Mutational analysis of a minibinder against a Bacteroidota nuclear pore complex subunit

The target was a protein annotated as a nuclear pore complex subunit from Bacteroidota, possibly a single domain of it: MEKFIKEATYRTPAVTCDAETGIIDIRGKSTPENTYSFYQPLTEWIIQYINAPQPETVMTIELEYVNTSSSKWLYSIFKELSKLNTDTTKLTITWNYSDEDIEEVGKDLGSMLNLTMIFVEIPE

The starting binder had the sequence: SDEELADEVMREVKALAAEMAALPTDEARDAFVKRVRREGRGDAIASQYGFFLILYIPGPDQSEEEGEREAREAVLDFLRRLNQ

In silico complex, binder last:
Amino acid sequence: MEKFIKEATYRTPAVTCDAETGIIDIRGKSTPENTYSFYQPLTEWIIQYINAPQPETVMTIELEYVNTSSSKWLYSIFKELSKLNTDTTKLTITWNYSDEDIEEVGKDLGSMLNLTMIFVEIPE
Amino acid sequence: SDEELADEVMREVKALAAEMAALPTDEARDAFVKRVRREGRGDAIASQYGFFLILYIPGPDQSEEEGEREAREAVLDFLRRLNQ
């Protein structure tokens, strides 16, 4: 399957998803005017990826800011990816943060979905 | 029971959603969710009300019933894990 790549804008994060390596990377600022048009294609890519995943999938999240509608989409995405935690496949999620509000979003997502996440404080 | 407690949590989430819907801007609504998180900090259940509220508000691709069901499912799942 083809890579899913989006360059960052003022309102949307950079996204890199590569099925050949199992790497998913989302970084930047998420305040899109239309969260559906941004996140729905990513969610479809992830649903397809999960049908034939790599043995290890490594996700990195590094968001400077995230609005509430984006947080709802991240919940849906994390919920889909949680299906990779099986006896034969493994999901690793790293949540990089420099701000307490962003840390709290990641902690809530992990708690809500019973996901083990690695939290890394980064410089501002 | 977990079902009865979930019903109580959902009543509180619905009341918060109505309060949030009266706010005039997306910025005010975002700030409202942050306040809900802050006010619930330290409580085992209320600390999650901000996220329950986010799930309850239907996205542009969801009906109101779908948002409510998603939030209730998340509340039940959380309460069940809390009791383990």

Statements about binding rest on the assessment of predicted interfaces, so structures and outcomes alike were computed rather than measured.

The first design carried F52L, in the binder's third helix, which had a neutral influence on predicted binding. Leucine lay against the target's Met112 as phenylalanine had, suggesting that this contact did not require an aromatic ring. The starting sequence remained the running best.

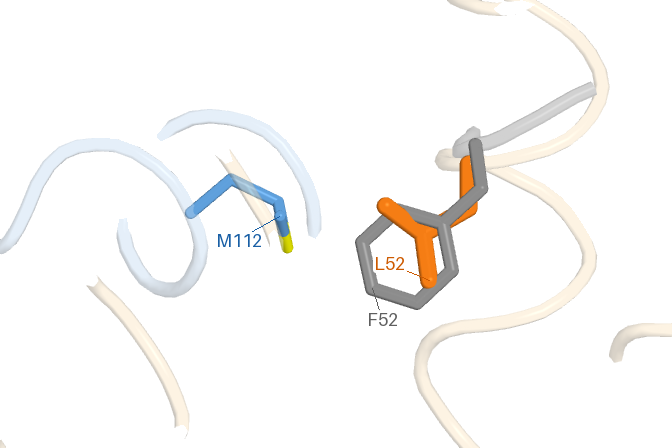
F52L beside the target's Met112, with the old side chain in gray, the new one in orange and the target residue in blue. The close-ups each come from a single predicted structure, whose polar contacts are dashed; only those that persist from model to model count as bonds in the text.

When the binder took on V33N/L55Y/A74I, the result was a large loss of predicted binding. No reliable pose emerged, and the mutations were discarded. Val33 had rested on the target's Thr68, Leu55 had touched Tyr75 and hydrogen bonded through its backbone to Lys72, and Ala74 had grazed Tyr75 and Met112. Added polarity at 33 or bulk at 55 and 74 may have spoiled the fit, but these effects could not be separated.

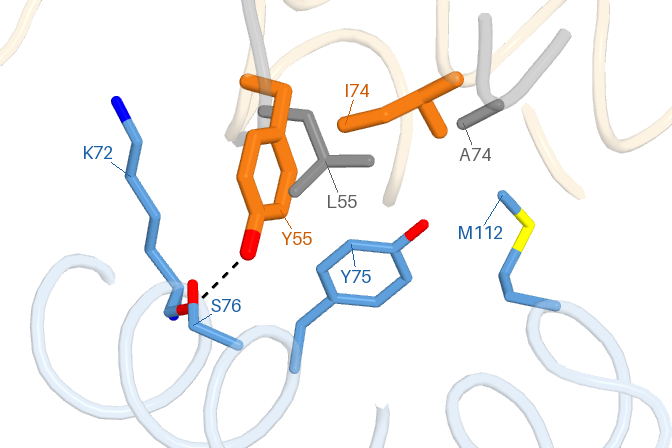
L55Y and A74I with the target's Lys72, Tyr75, Ser76 and Met112.

For K34L/Q48L/D61Y, the prediction was better binding, and this design became the running best. In the second helix, Leu34 kept contact with the target's Asp101 but gave up the lysine's salt bridge, while the binder's Arg38 formed one instead. In the third helix, Leu48 settled against the target's Asp108, Ser111 and Met112, which glutamine had scarcely reached. Tyr61, in a loop, lay against the target's Tyr36 as aspartate had. Fuller nonpolar packing at 48 was a plausible contributor, although no mutation was tested alone.

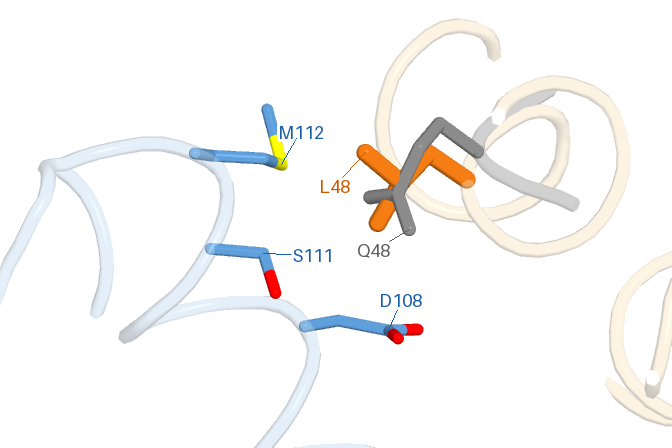
Q48L with the target's Asp108, Ser111 and Met112.

With F51P/R81Q in place, the modelled binder bound less well, and the pair was dropped. Phe51 had spanned the target's Ser71, Val105, Asp108, Leu109 and Met112, whereas proline reached only Asp108 and Met112, and the neighboring Leu48 lost contacts too. In the fourth helix, Gln81 still touched the target's Asn114 but lacked arginine's hydrogen bonds to the backbone of Ser111 and Met112. Either loss could have mattered, as could proline's tendency to distort a helix.

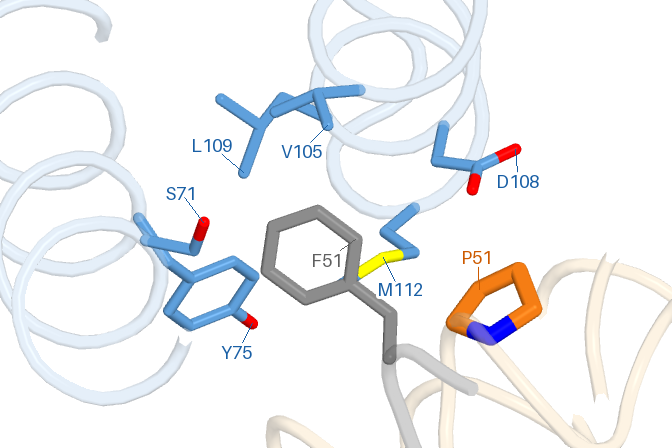
F51P with the target's Ser71, Tyr75, Val105, Asp108, Leu109 and Met112.

The combination R41H/Y61D left the predicted interaction about as strong as before and was not retained. Arg41, in a binder loop, had formed salt bridges with the target's Glu100 and Glu104, while histidine only brushed Glu104. The restored Asp61 still met the target's Tyr36. Unless the mutations offset each other, neither those salt bridges nor the ring at 61 contributed much at this stage.

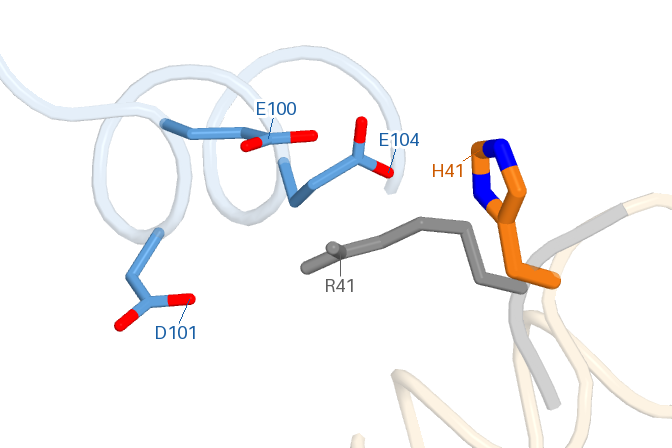
R41H with the target's Glu100, Asp101 and Glu104.

Once F51M was made, predicted binding improved, giving a new running best. Methionine kept the contacts with the target's Leu109 and Met112, relinquished Ser71, Val105 and Asp108, and reached Tyr75. A flexible nonpolar chain probably fitted this hydrophobic patch between target helices better than a rigid ring, even though it touched less of the surrounding surface.

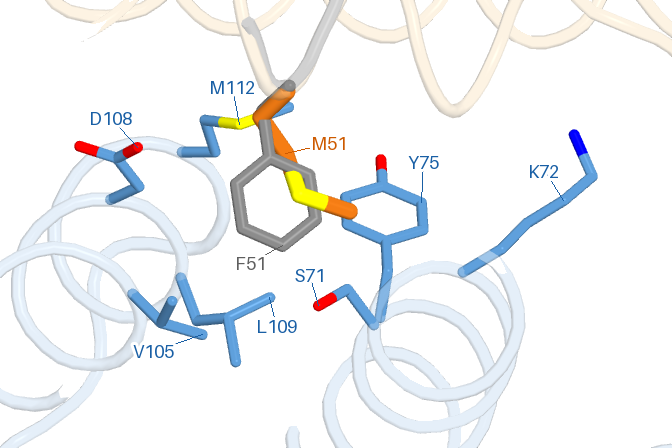
F51M with the target's Ser71, Lys72, Tyr75, Val105, Asp108, Leu109 and Met112.

R81V, near the binder's C terminus, disfavored binding in the model, so arginine stayed. Valine preserved contact with the target's Asn114 but could not hydrogen bond to the backbone of Ser111 and Met112. These residues lie at the end of a helix, where free carbonyl groups suit a long, positively charged donor. Glutamine had lost the same bonds, which supported the inference that they mattered.

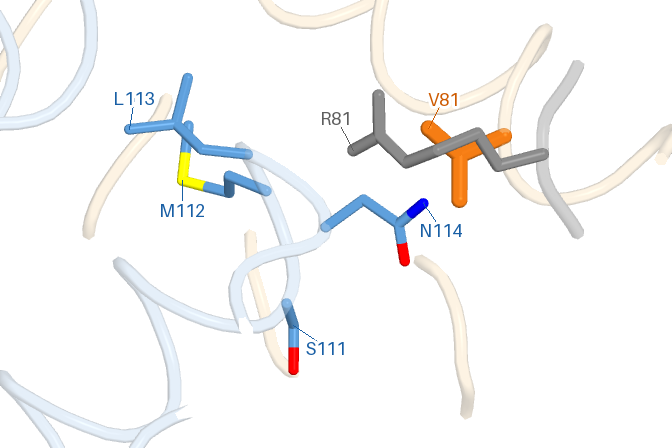
R81V with the target's Ser111, Met112, Leu113 and Asn114.

Introducing E70M into the binder's fourth helix produced no appreciable change in predicted binding. Glutamate's salt bridge with the target's Lys72 gave way to methionine packing against Lys72 and Tyr75, and hydrogen bonds from the binder's Asp30 and Ile54 disappeared. The new packing may have balanced the polar losses. The running best kept Glu70.

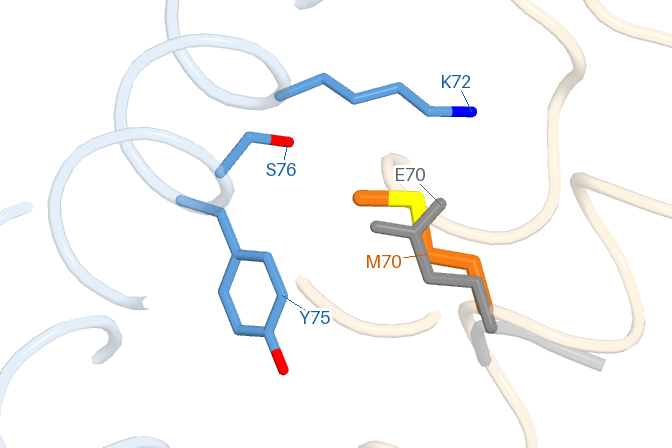
E70M with the target's Lys72, Tyr75 and Ser76.

For D26Q, the likely outcome was unchanged binding, and it was not adopted. Asp26, in the second helix, had no stable contact with the target, and glutamine only skimmed Thr68. The binder's Asp30 lost its hydrogen bond to the Thr68 backbone, apparently at little cost.

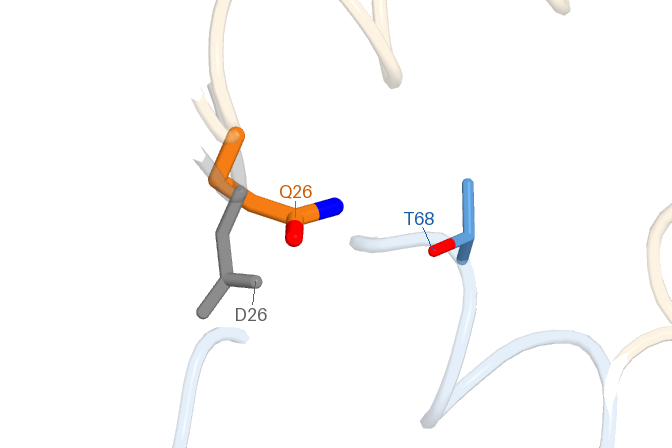
D26Q beside the target's Thr68.

With Q62E in place, the binder was predicted to bind far worse, and the mutation was rejected. Gln62, in the loop after the third helix, had hydrogen bonded to the target's Lys72. Glutamate might seem a natural partner for lysine, yet the variant had no dependable pose from which to read contacts. One possibility was that this already acidic stretch of the binder tolerated a neutral amide at 62 better than another charge.

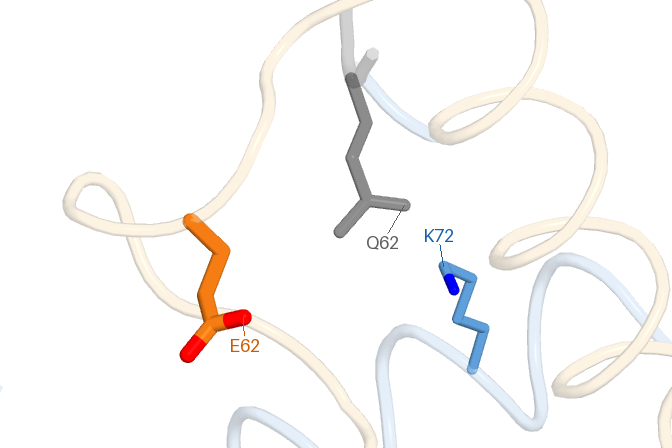
Q62E beside the target's Lys72, with the variant laid onto the earlier design's pose.

I57V, in the same loop, left the modelled interaction essentially alone and was not carried forward. Both residues hydrogen bonded to the target's Lys72 through their backbone, which would explain why removing a side-chain carbon mattered little.

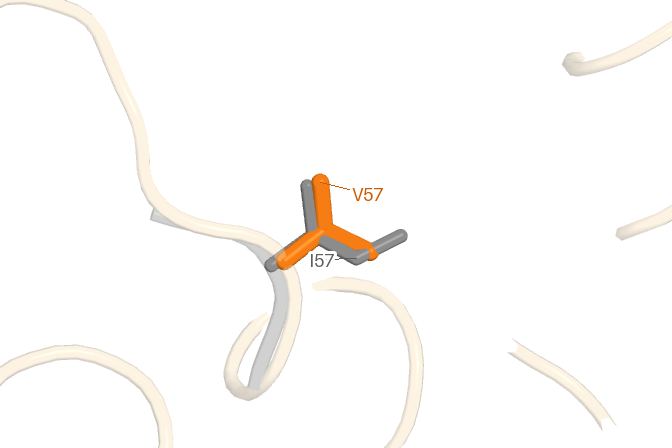
I57V, with no target residue close enough to be drawn.

When M51E was made, predicted binding was compromised, and methionine was kept. Glutamate gained a hydrogen bond to the target's Ser111 and still touched Met112, but it lost Tyr75 and Leu109 and brought a negative charge close to Asp108. The binder's Leu48 also lost its packing. Repulsion and poorer hydrophobic coverage probably outweighed the new bond.

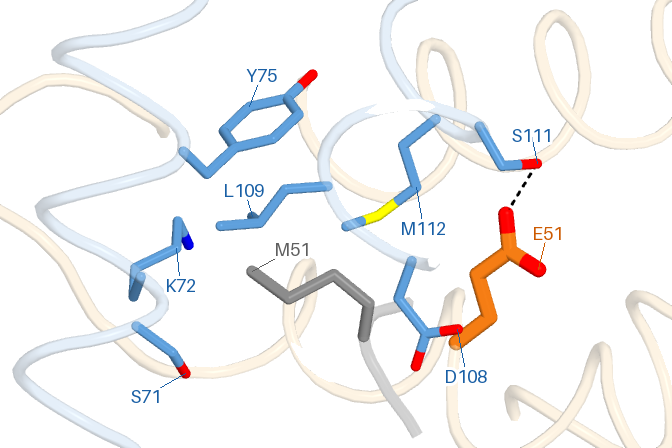
M51E with the target's Ser71, Lys72, Tyr75, Asp108, Leu109, Ser111 and Met112.

L48E, one helical turn away, also disfavored predicted binding and was set aside. Leucine had lain against the target's Asp108 and Met112. Glutamate kept Met112 and hydrogen bonded to Ser111, but again placed like charges together at Asp108. More distant binder contacts with the target's Thr68 and Lys79 were lost as well. This face of the third helix thus appeared better served by nonpolar side chains than by acids.

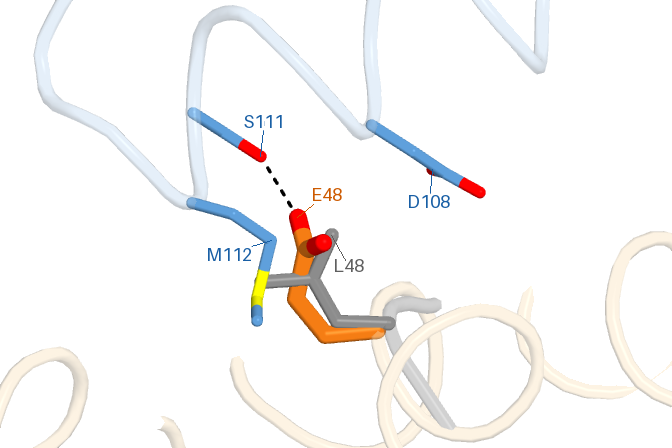
L48E with the target's Asp108, Ser111 and Met112.

Giving the binder A46K/G59E led to a steep fall in predicted binding, and the running best was unchanged. Ala46, in the third helix, had made no persistent target contact, and Gly59, in the following loop, had only just reached the target's Lys72. The variant could not be placed with confidence, so its contacts offered no explanation.

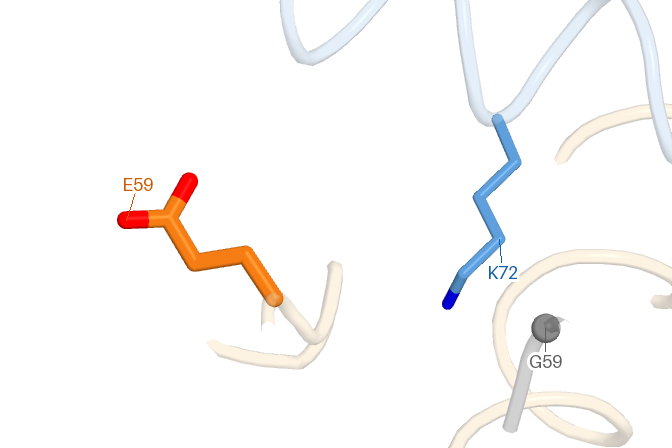
G59E beside the target's Lys72, with the variant laid onto the earlier design's pose.

For I57F/G59E, the model indicated better binding, and the pair entered the running best. Phe57 preserved the backbone hydrogen bond to the target's Lys72, while Glu59 packed along that lysine and hydrogen bonded to Ser69. The binder's Tyr61 gained packing and a hydrogen bond with the target's Trp73, although Ile54 and Glu70 lost their polar links to Lys72. The loop seemed to have found a better seat, but neither mutation could be credited alone. Since Glu59 was accommodated here, the preceding loss probably involved Lys46 or the absence of Phe57.

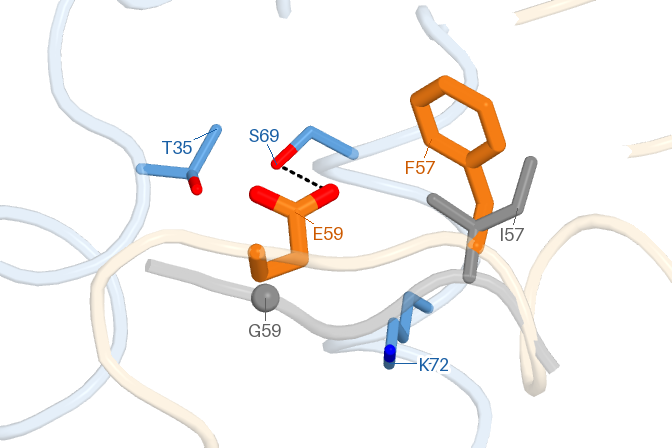
G59E and I57F with the target's Thr35, Ser69 and Lys72.

With F52L placed in this new background, predicted binding again stayed about the same. Leucine maintained the contact with the target's Met112, amid small shifts in packing by the binder's Arg37, Leu48 and Glu70. Either hydrophobic residue seemed adequate, and Phe52 remained.

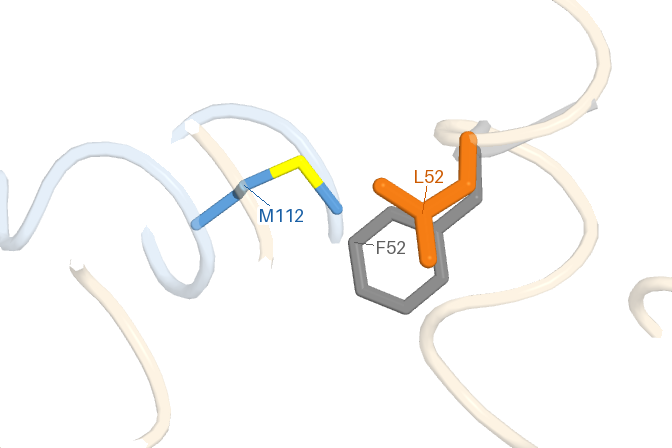
F52L beside the target's Met112.

D26Q/G50A had little effect on the computed interaction and was not kept. Gln26 once more grazed the target's Thr68, while the binder's Asp30 lost its contact with Asn67 and its bond to the Thr68 backbone. Neither glycine nor alanine at 50, in the third helix, engaged the target consistently, so the added methyl group presumably had little to contribute there.

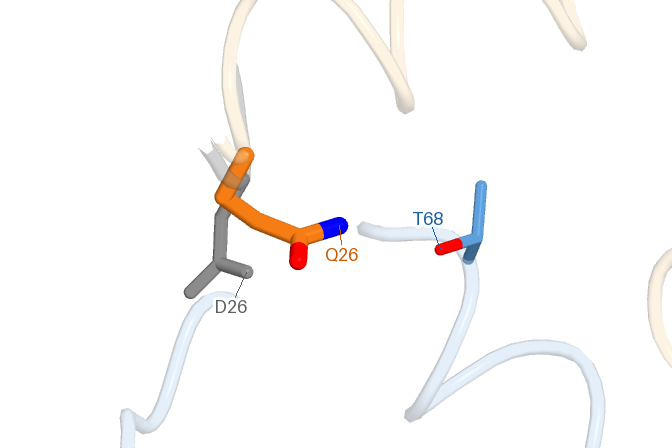
D26Q beside the target's Thr68.

When E8R was made in the binder's first helix, predicted binding was largely untouched. Neither side chain held a contact with the target, which probably explained the indifference to charge reversal. Glu8 was retained.

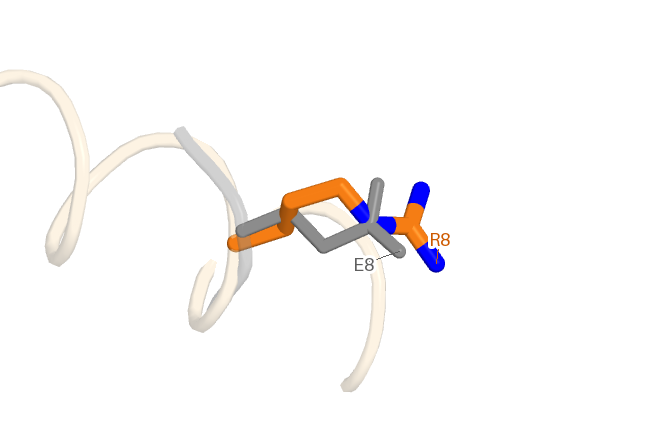
E8R, with no target residue close enough to be drawn.

Q62E/R69A/V75R strongly disfavored predicted binding and was discarded. Glu62 replaced glutamine's hydrogen bond to the target's Lys72 with a salt bridge, but the binder's Glu59 lost its packing on Lys72, and Met51 lost the target's Tyr75. Binder positions 69 and 75, in the fourth helix, had no lasting target contacts before or after, though they might have acted through the fold. Given the earlier result for Q62E alone, Glu62 was a likely contributor despite its salt bridge.

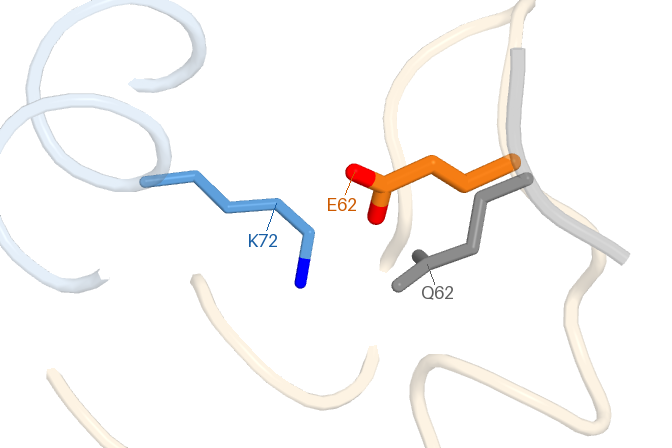
Q62E beside the target's Lys72.

The best design overall carried K34L/Q48L/F51M/I57F/G59E/D61Y. It had a confidently modelled interface and was predicted to bind far better than the starting binder. Its sequence was: SDEELADEVMREVKALAAEMAALPTDEARDAFVLRVRREGRGDAIASLYGMFLILYFPEPYQSEEEGEREAREAVLDFLRRLNQ

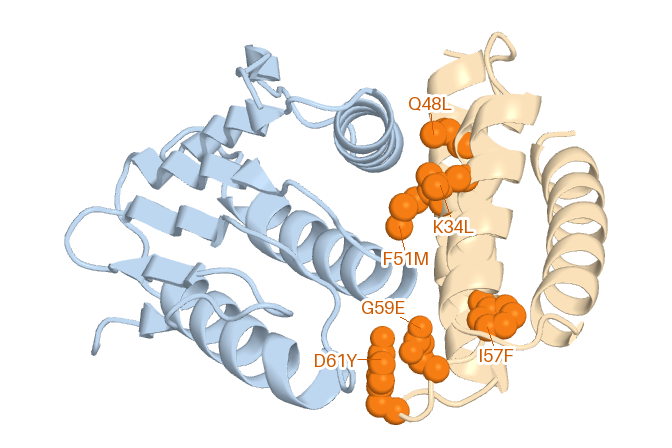
The final complex, with the target in pale blue, the binder in pale orange and side chains that differ from the start as orange spheres.

Taken together, the predictions favored a nonpolar face on the binder's third helix over the target's Tyr75, Leu109 and Met112, with leucine at 48, flexible methionine at 51 and phenylalanine or leucine at 52. They also favored Arg81 as a donor to the target backbone at Ser111 and Met112. Around the target's Lys72, the preferred loop kept neutral Gln62 and combined Phe57 with Glu59, with Tyr61 lying against the target's Tyr36 and Trp73. The binder's Asp30, Val33, Ile54 and Leu55 covered the target surface from Thr68 to Tyr75, and Arg37, Arg41 and Glu73 supplied salt bridges, although none of these was tested alone. Binder positions 8, 26 and 70 tolerated the substitutions tried. The predictions argued against acids at 48 or 51 near the target's Asp108, glutamate at 62, shorter side chains at 81 and, less certainly, proline at 51.